# A nanobody against a phage integrase SAM-like domain

The surface covered by this nanobody consisted mainly of one face of the target's first helix, with the nearby N-terminus and the end of a later helix. It offered aromatic and aliphatic side chains bordered by charged ones. The target was a phage integrase SAM-like domain-containing protein from an unclassified Flavonifractor.

Target sequence: MTLKEYIVYWQEVYDKKQSRPTTYAAHGYLFKNHILPRLGEVLLEELTAEQVGDFLEERKHFGGHRPESPEYPGLGEHTMRHIHRLLQQCLDQAIRDGLIAENPARVFHYHR

Starting nanobody: EVQLVESGGGLVQAGGSLRLSCVASGINISGKNFAWYRQPPGNERDWVATIFPRQINYADSVKGRFTVSRDNAKNTLYLQMNSLEPEDTATYYCWDIGNNIWGQGTLVTVSS

Backbone model:
């Protein structure tokens, strides 16, 4: 089961009922535009803390969607925090669903 | 083309039992992830149960009454429904999570 397949399941079974409609829509945007293009094809059981850390660093430095403004290539702190917490929340449920033993998005990464 | 066809719905008295079938074509169900949903008349679809390779999860409202299983030789998923209540009245759907494909549904009516 890929991360993409699990995210579709998680949004349908849990997120849709637990979140207000605007929050659910915001989660869909973050998955579609940031998480899925980078991590979506990774097998859920093979996703590592290193891969999550590398993904977050890439989005922080190169994640901007400003083609007319090349001097602004990264995502802001608020968006980065929201992406990280969303991924943590989704993967916590994957533990409860018995699909993974630990949450690779909750391992503390300090990158210098 | 992946298709899912549910069957086995009908009219049953409260306290009765019914077994639904979901026949898959275009895929092998072995080792794949599937869910059962239901849509009560005039309401949104509700999650019923999910079958993962090593775990089956049930909604609280059906735990102890409903059982999901698979028969790989017949390429078929089952939902055994016991101790049926009028609140179980709905159209029941099977969902291929990996391909994000839904069946057409089968109607279950539980009379008091």
């Amino acid at each position: 089961m890929t991360l993409k397949e699990y995210i579709v399941y998680w949004q349908e079974v849990y997120d849709k009922k637990q979140s207000r409609p605007t929050t659910y829509a915001a989660h869909g945007y973050l998955f579609k535009n940031h998480i899925l293009p980078r991590l979506g094809e990774v097998l859920l059981e093979e996703l590592t803390a290193e891969q999550v850390g590398d993904f977050l660093e890439e989005r922080k430095h190169f994640g901007g969607h400003r083609p007319e403004s090349p001097e602004y290539p990264g995502l802001g702190e608020h968006t980065m925090r929201h992406i990280h917490r969303l991924l943590q929340q989704c993967l916590d449920q994957a533990i409860r669903d018995g699909l993974i033993a630990e949450n690779p998005a909750r391992v503390f990464h300090y990158h210098r | 083309e992946v298709q899912l066809v549910e069957s086995g719905g009908g009219l049953v008295q409260a306290g009765g039992s019914l077994r639904l079938s979901c026949v898959a074509s275009g895929i092998n169900i072995s080792g794949k992830n599937f869910a059962w949903y239901r849509q009560p008349p005039g309401n949104e679809r509700d999650w019923v149960a999910t079958i993962f390779p090593r775990q089956i999860n049930y909604a609280d409202s059906v735990k102890g009454r409903f059982t999901v299983s698979r028969d790989n030789a017949k390429n078929t998923l089952y939902l055994q429904m016991n101790s049926l209540e009028p609140e179980d009245t709905a159209t029941y759907y099977c969902w291929d999570i990996g391909n994000n494909i839904w069946g057409q549904g089968t109607l279950v009516t539980v009379s008091s």

All structures were computer models, and all effects on binding were predicted from them rather than measured. Residues are numbered sequentially along each chain, without an antibody numbering scheme. Substitutions always refer to the binder, and each variant was built on and compared with the current lead, the best design up to that point.

## The contacts around target Y9

In the starting model, binder T50, F52, W95 and I97 surrounded target Y9. Framework residues Y37 and W47 lay against target V13, and binder D46 formed a salt bridge with target K17.

Together, N33R, T50D and N100T likely disfavored complex formation, and strongly. Binder N33 in CDR1 had rested against target M1, T50 in CDR2 had hydrogen-bonded to target Y9, and N100 in CDR3 had grazed target V8. The variant could not be placed reliably on the target. A charged aspartate beside an aromatic ring may have been costly, but no substitution could be blamed individually.

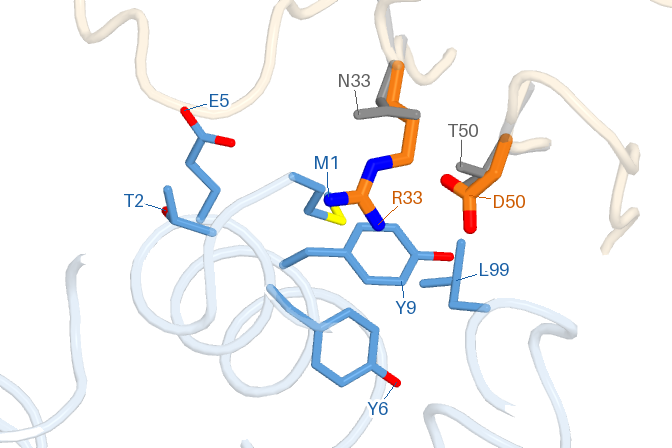
N33R and T50D are overlaid on the earlier pose near target M1, E5 and Y9, with old side chains gray, new ones orange and target residues blue. Throughout, dashed lines are the polar contacts of just the one model drawn; the discussion ignores those that don't recur across predictions.

The R54S, I97Y and G98D substitutions greatly reduced predicted affinity. Binder R54 had formed a salt bridge with target E45, binder I97 had pressed against target Y9, and binder G98 had brushed target E5. No dependable pose emerged. Losing a charge pair, crowding Y9 and bringing an acid near E5 were all plausible causes.

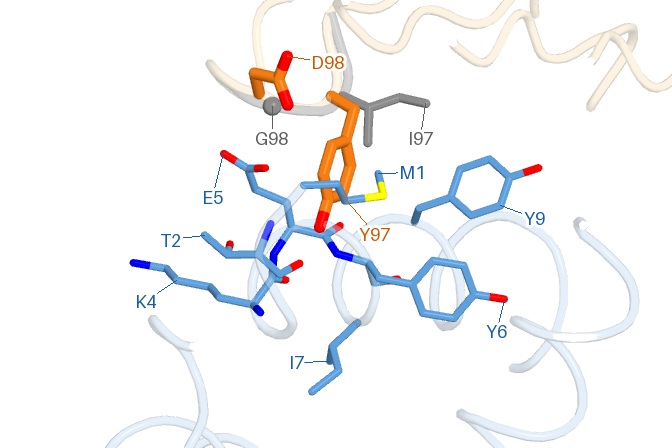
I97Y and G98D are superimposed on the earlier pose near target E5 and Y9.

What I97L did to predicted binding was weaken it severely. With leucine replacing the CDR3 isoleucine that met target Y9, the complex could no longer be modelled convincingly. The two side chains are isomers that branch at different carbons, so shape probably mattered here as well as hydrophobicity.

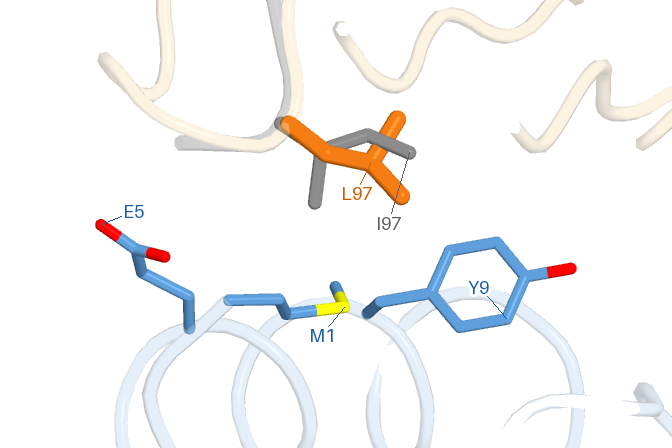
I97L is shown with target M1, E5 and Y9.

With F52Y, I97L and G98A in place, the binder was expected to hold the target far more loosely. Binder F52 had contacted target Y9, D97 and L99, but the variant had no trustworthy pose. Since I97L alone had done similar harm, the result revealed little about the added hydroxyl at position 52 or the methyl at 98.

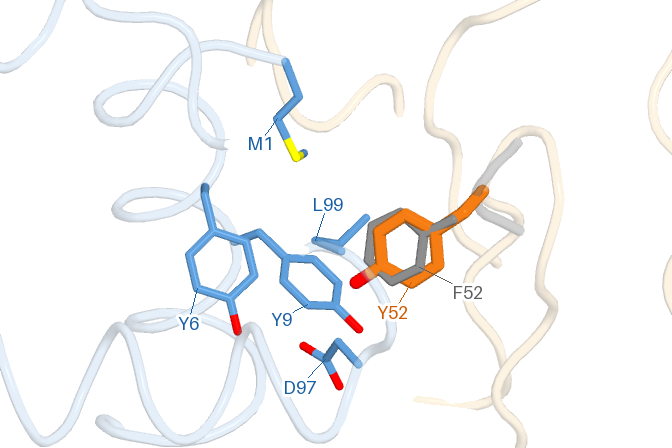
F52Y is laid onto the earlier pose among target Y9, D97 and L99.

Relative to the current lead, T50G, F52Y and N57G seemed to disfavor the modelled complex heavily, and its arrangement became uncertain. The glycines removed CDR2 side chains that had hydrogen-bonded to target Y9 and D97, respectively. They may also have made this region too flexible. The starting design remained the lead.

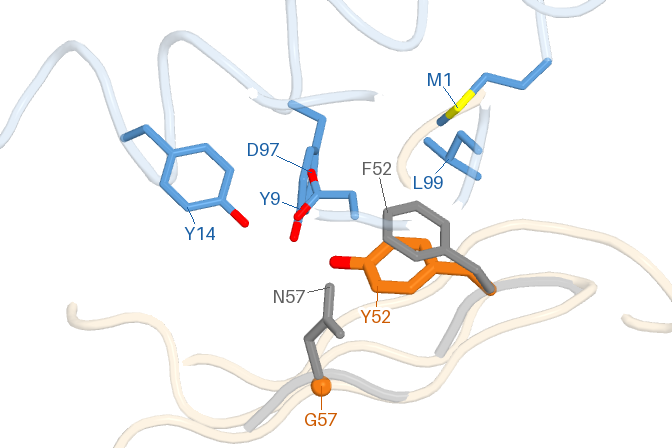
F52Y and N57G are overlaid on the earlier pose near target Y9, Y14, D97 and L99.

## CDR2 and the surface around target D97

The interaction made by the Q55T variant gained predicted strength over the current lead. Glutamine had lain against target D97, whereas the shorter threonine only skimmed target D97, G98 and L99. Meanwhile, binder N57 gained a hydrogen bond to the backbone of target D97, and binder F52 lost contact with that residue. The benefit may therefore have come from the loop settling differently. Q55T was carried forward.

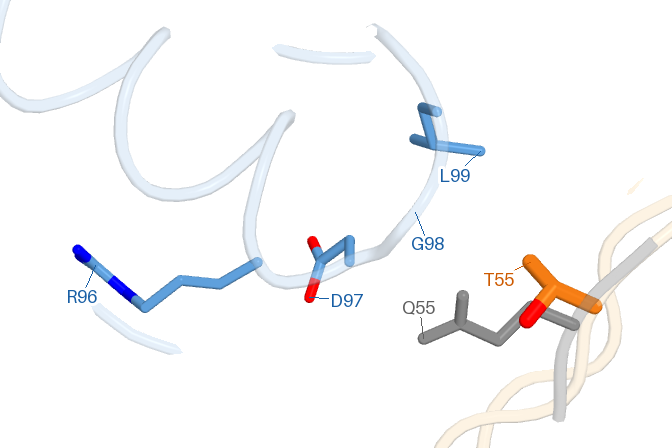
Q55T is shown beside target D97, G98 and L99.

N57L likely left complex formation about unchanged. Asparagine's hydrogen bond to the backbone of target D97 gave way to leucine packing against the same residue, apparently an even exchange of polar for nonpolar contact. The lead kept N57.

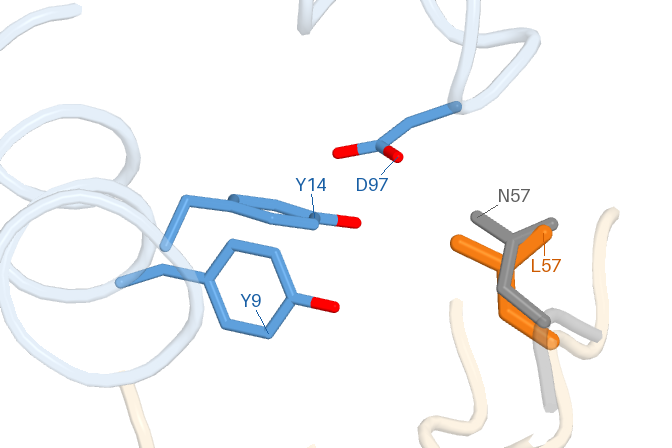
N57L is shown with target Y9, Y14 and D97.

The R54K, T55R and N57L substitutions enhanced predicted affinity. By this stage binder R54 had no consistent target contact, and neither did the lysine. R55 lightly touched target D97 and G98, while L57 again leaned on D97. A positive charge near that aspartate may have helped, although no salt bridge appeared and the arginine was not tested alone. All three entered the lead.

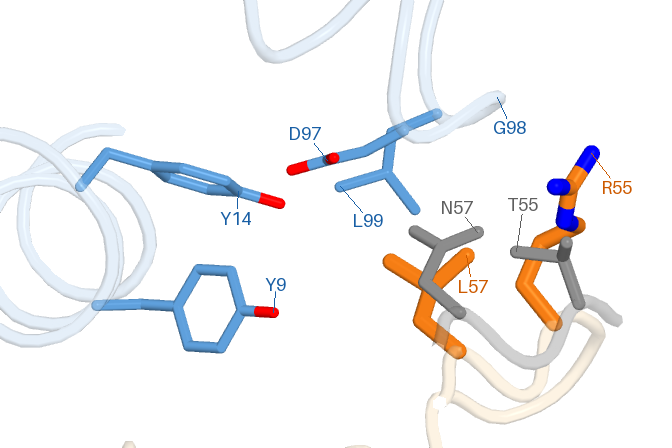
T55R and N57L are shown near target Y14, D97, G98 and L99.

## Contacts across the three CDRs

What N100S did to predicted binding was weaken it. The CDR3 asparagine had just reached target V8, and the smaller serine made no lasting contact. That light touch may have been useful, or asparagine may have supported the loop's shape.

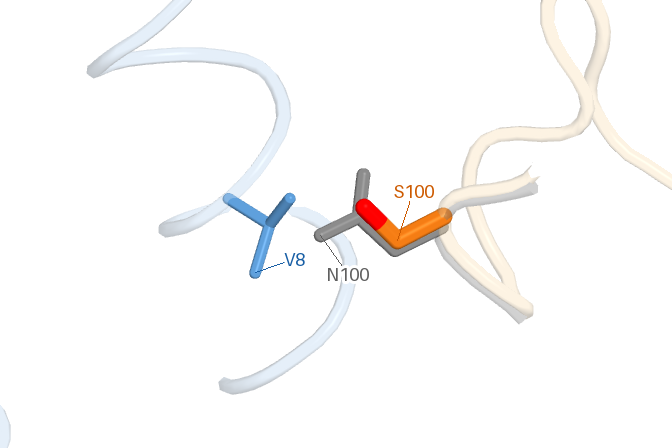
N100S is shown near target V8.

Once L57M was introduced, the binder was predicted to hold the target much more loosely. Leucine had sat against target D97, whereas methionine yielded no reliable complex. Because asparagine and leucine had performed alike, this position may prefer their compact, branched shape to a longer, flexible chain.

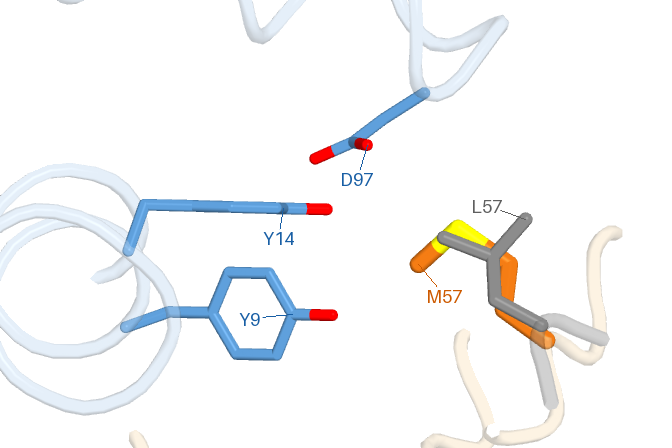
L57M is shown with target Y9, Y14 and D97.

Relative to the current lead, N33T seemed to disfavor complex formation sharply in the model. Threonine still lay against target M1, as asparagine had, so the contacts did not explain the loss.

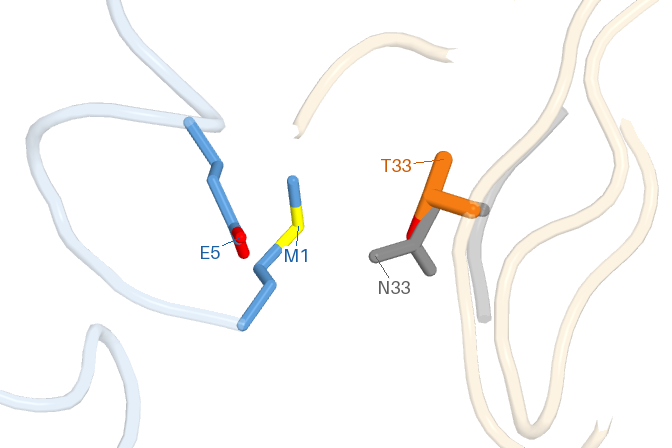
N33T is shown beside target M1 and E5.

The interaction made by the F52Y, L57M and I97M variant lost much of its predicted strength. Binder F52 had nestled among target M1, Y9 and L99, with binder L57 on target D97 and binder I97 on Y9. The variant's placement was unresolved. L57M alone could account for this, leaving the other two effects unknown.

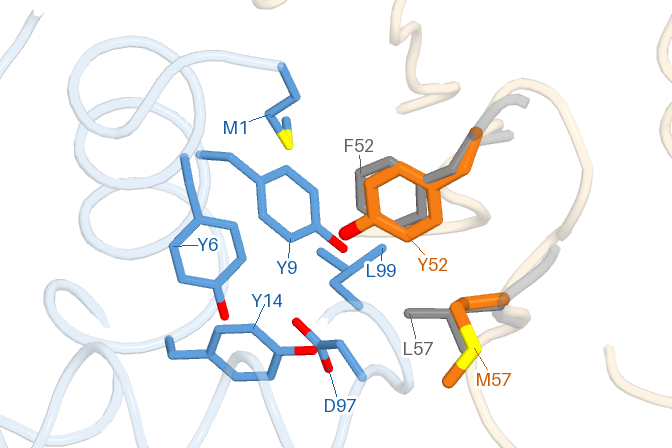
F52Y and L57M are superimposed on the earlier pose near target M1, Y9, D97 and L99.

R55Y, I97L and N100S likely disfavored complex formation by a wide margin. They altered side chains facing target D97 and G98, Y9, and V8, respectively, and no credible pose remained. Both I97L and N100S had been unfavorable alone, so the tyrosine could not be judged.

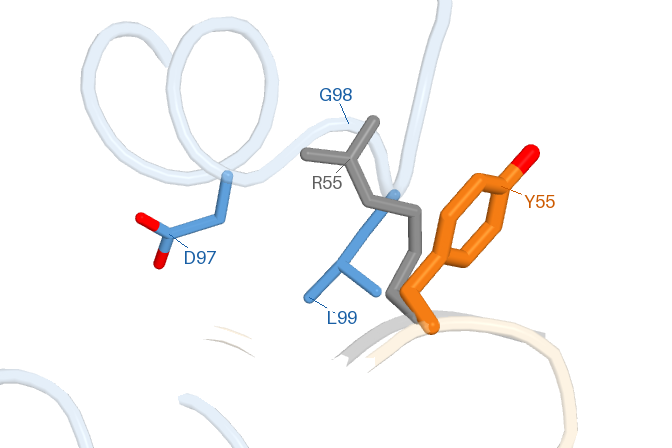
R55Y is laid onto the earlier pose beside target D97, G98 and L99.

The N33Q, R55A and N100G substitutions reduced predicted affinity drastically, leaving the binding geometry in doubt. Glutamine lengthened the side chain at target M1, while alanine and glycine stripped away groups that had reached target D97, G98 and V8. Any of these changes could have contributed, and the lead stayed as it was.

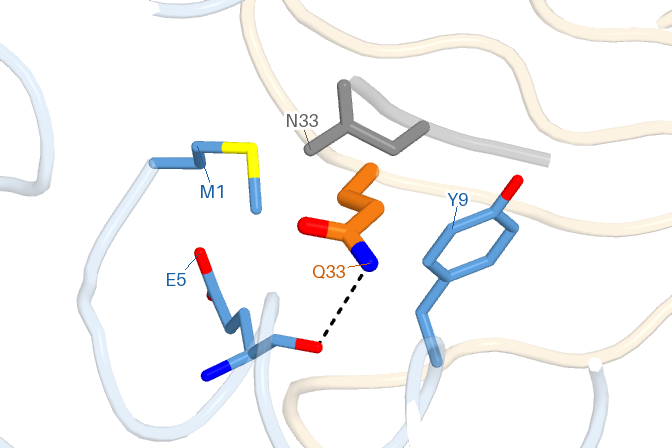
N33Q is shown with target M1, E5 and Y9.

## The outer loop positions and the central face

What N28T did to predicted binding was leave it essentially as it was. Neither side chain at this CDR1 position held a contact with the target, consistent with a tolerant site. The substitution was not retained.

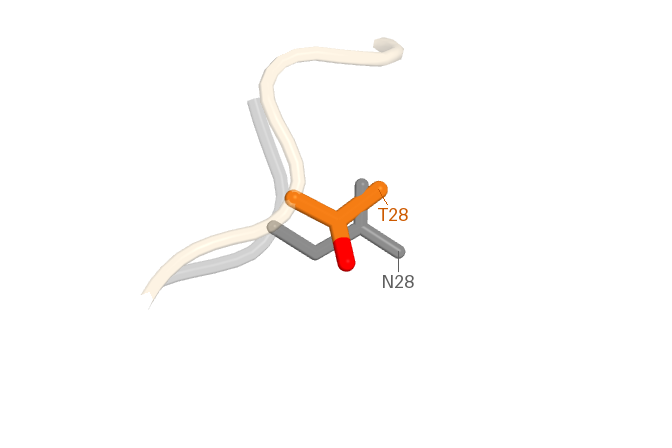
N28T is shown with no target residue close enough to draw.

With N28T, P53S and I56L in place, the binder was expected to bind more tightly. None of these positions contacted the target consistently, before or after. However, binder N33 gained a hydrogen bond to target E5, and binder R55 now rested on target L99. As N28T alone had been neutral, the CDR2 changes may have let neighboring residues fit better, perhaps by lifting proline's backbone constraint. This variant became the lead.

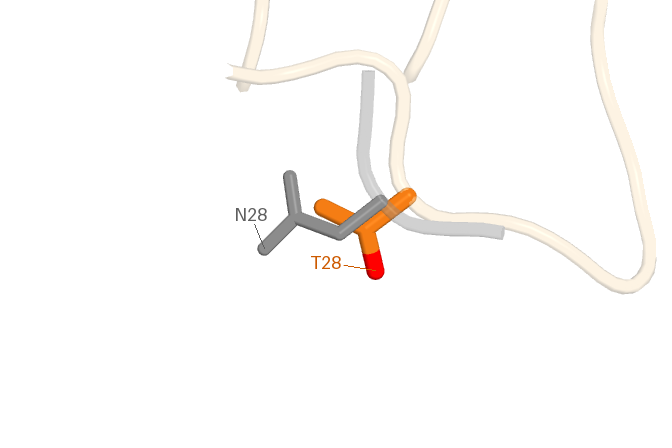
N28T is shown in this variant, with no target residue within drawing range.

Relative to the current lead, R55A, W95Y and I97L seemed to disfavor the computed complex strongly. Binder R55 had hydrogen-bonded to the backbone of target D97 and covered target G98 and L99, while binder W95 had spanned target V8, Y9 and E12. No pose was dependable. Smaller side chains could have left gaps, but I97L again confounded the interpretation.

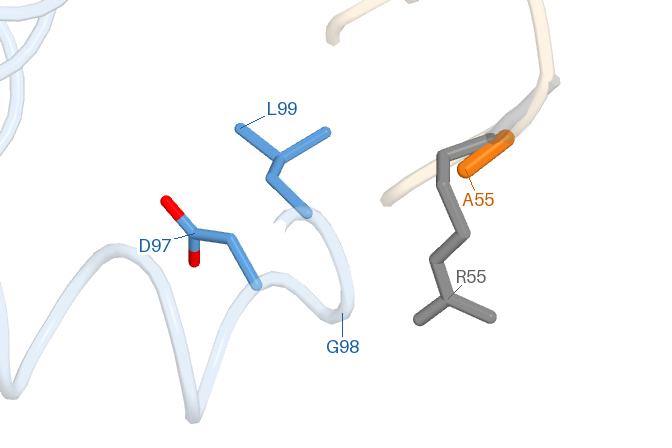
R55A is overlaid on the earlier pose near target D97, G98 and L99.

## The interface as a whole

The best design carried N28T, P53S, R54K, Q55R, I56L and N57L. It was predicted to bind far better than the starting nanobody, with a confidently modelled interface.

Final nanobody: EVQLVESGGGLVQAGGSLRLSCVASGITISGKNFAWYRQPPGNERDWVATIFSKRLLYADSVKGRFTVSRDNAKNTLYLQMNSLEPEDTATYYCWDIGNNIWGQGTLVTVSS

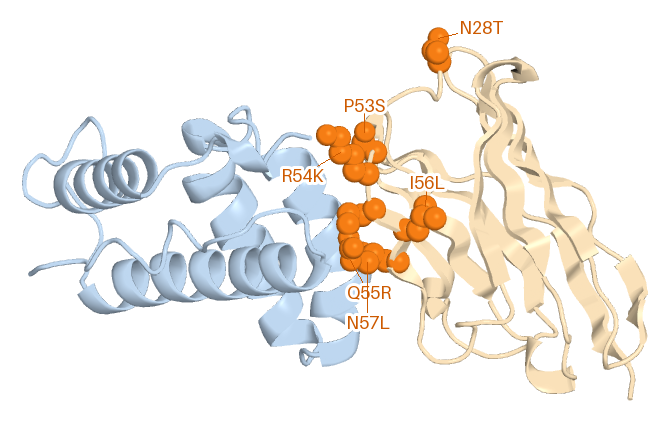
The final complex is shown with the target pale blue, the binder pale orange and side chains that differ from the start as orange spheres.

The predictions favored a close, largely hydrophobic fit around target Y9, supplied by binder F52, W95 and I97, with a hydrogen bond from T50. Of these, only position 97 was changed alone, and even leucine was poorly tolerated there. Along the same target helix, binder Y37, W47 and W102 covered E12 and V13, and binder D46 paired with K17, although none was varied.

At the edges, the models favored asparagine at binder position 33 for target M1 and E5, and at position 100 near target V8. Around target D97, G98 and L99, they favored a compact leucine or asparagine at binder position 57 and, in the final combination, a long, hydrogen-bonding arginine at 55. They argued against I97L, L57M, N33T and N100S, however conservative these looked. Overall, the predictions favored preserving the contacts around target Y9 while adjusting binder positions 53 to 57, including those that did not touch the target.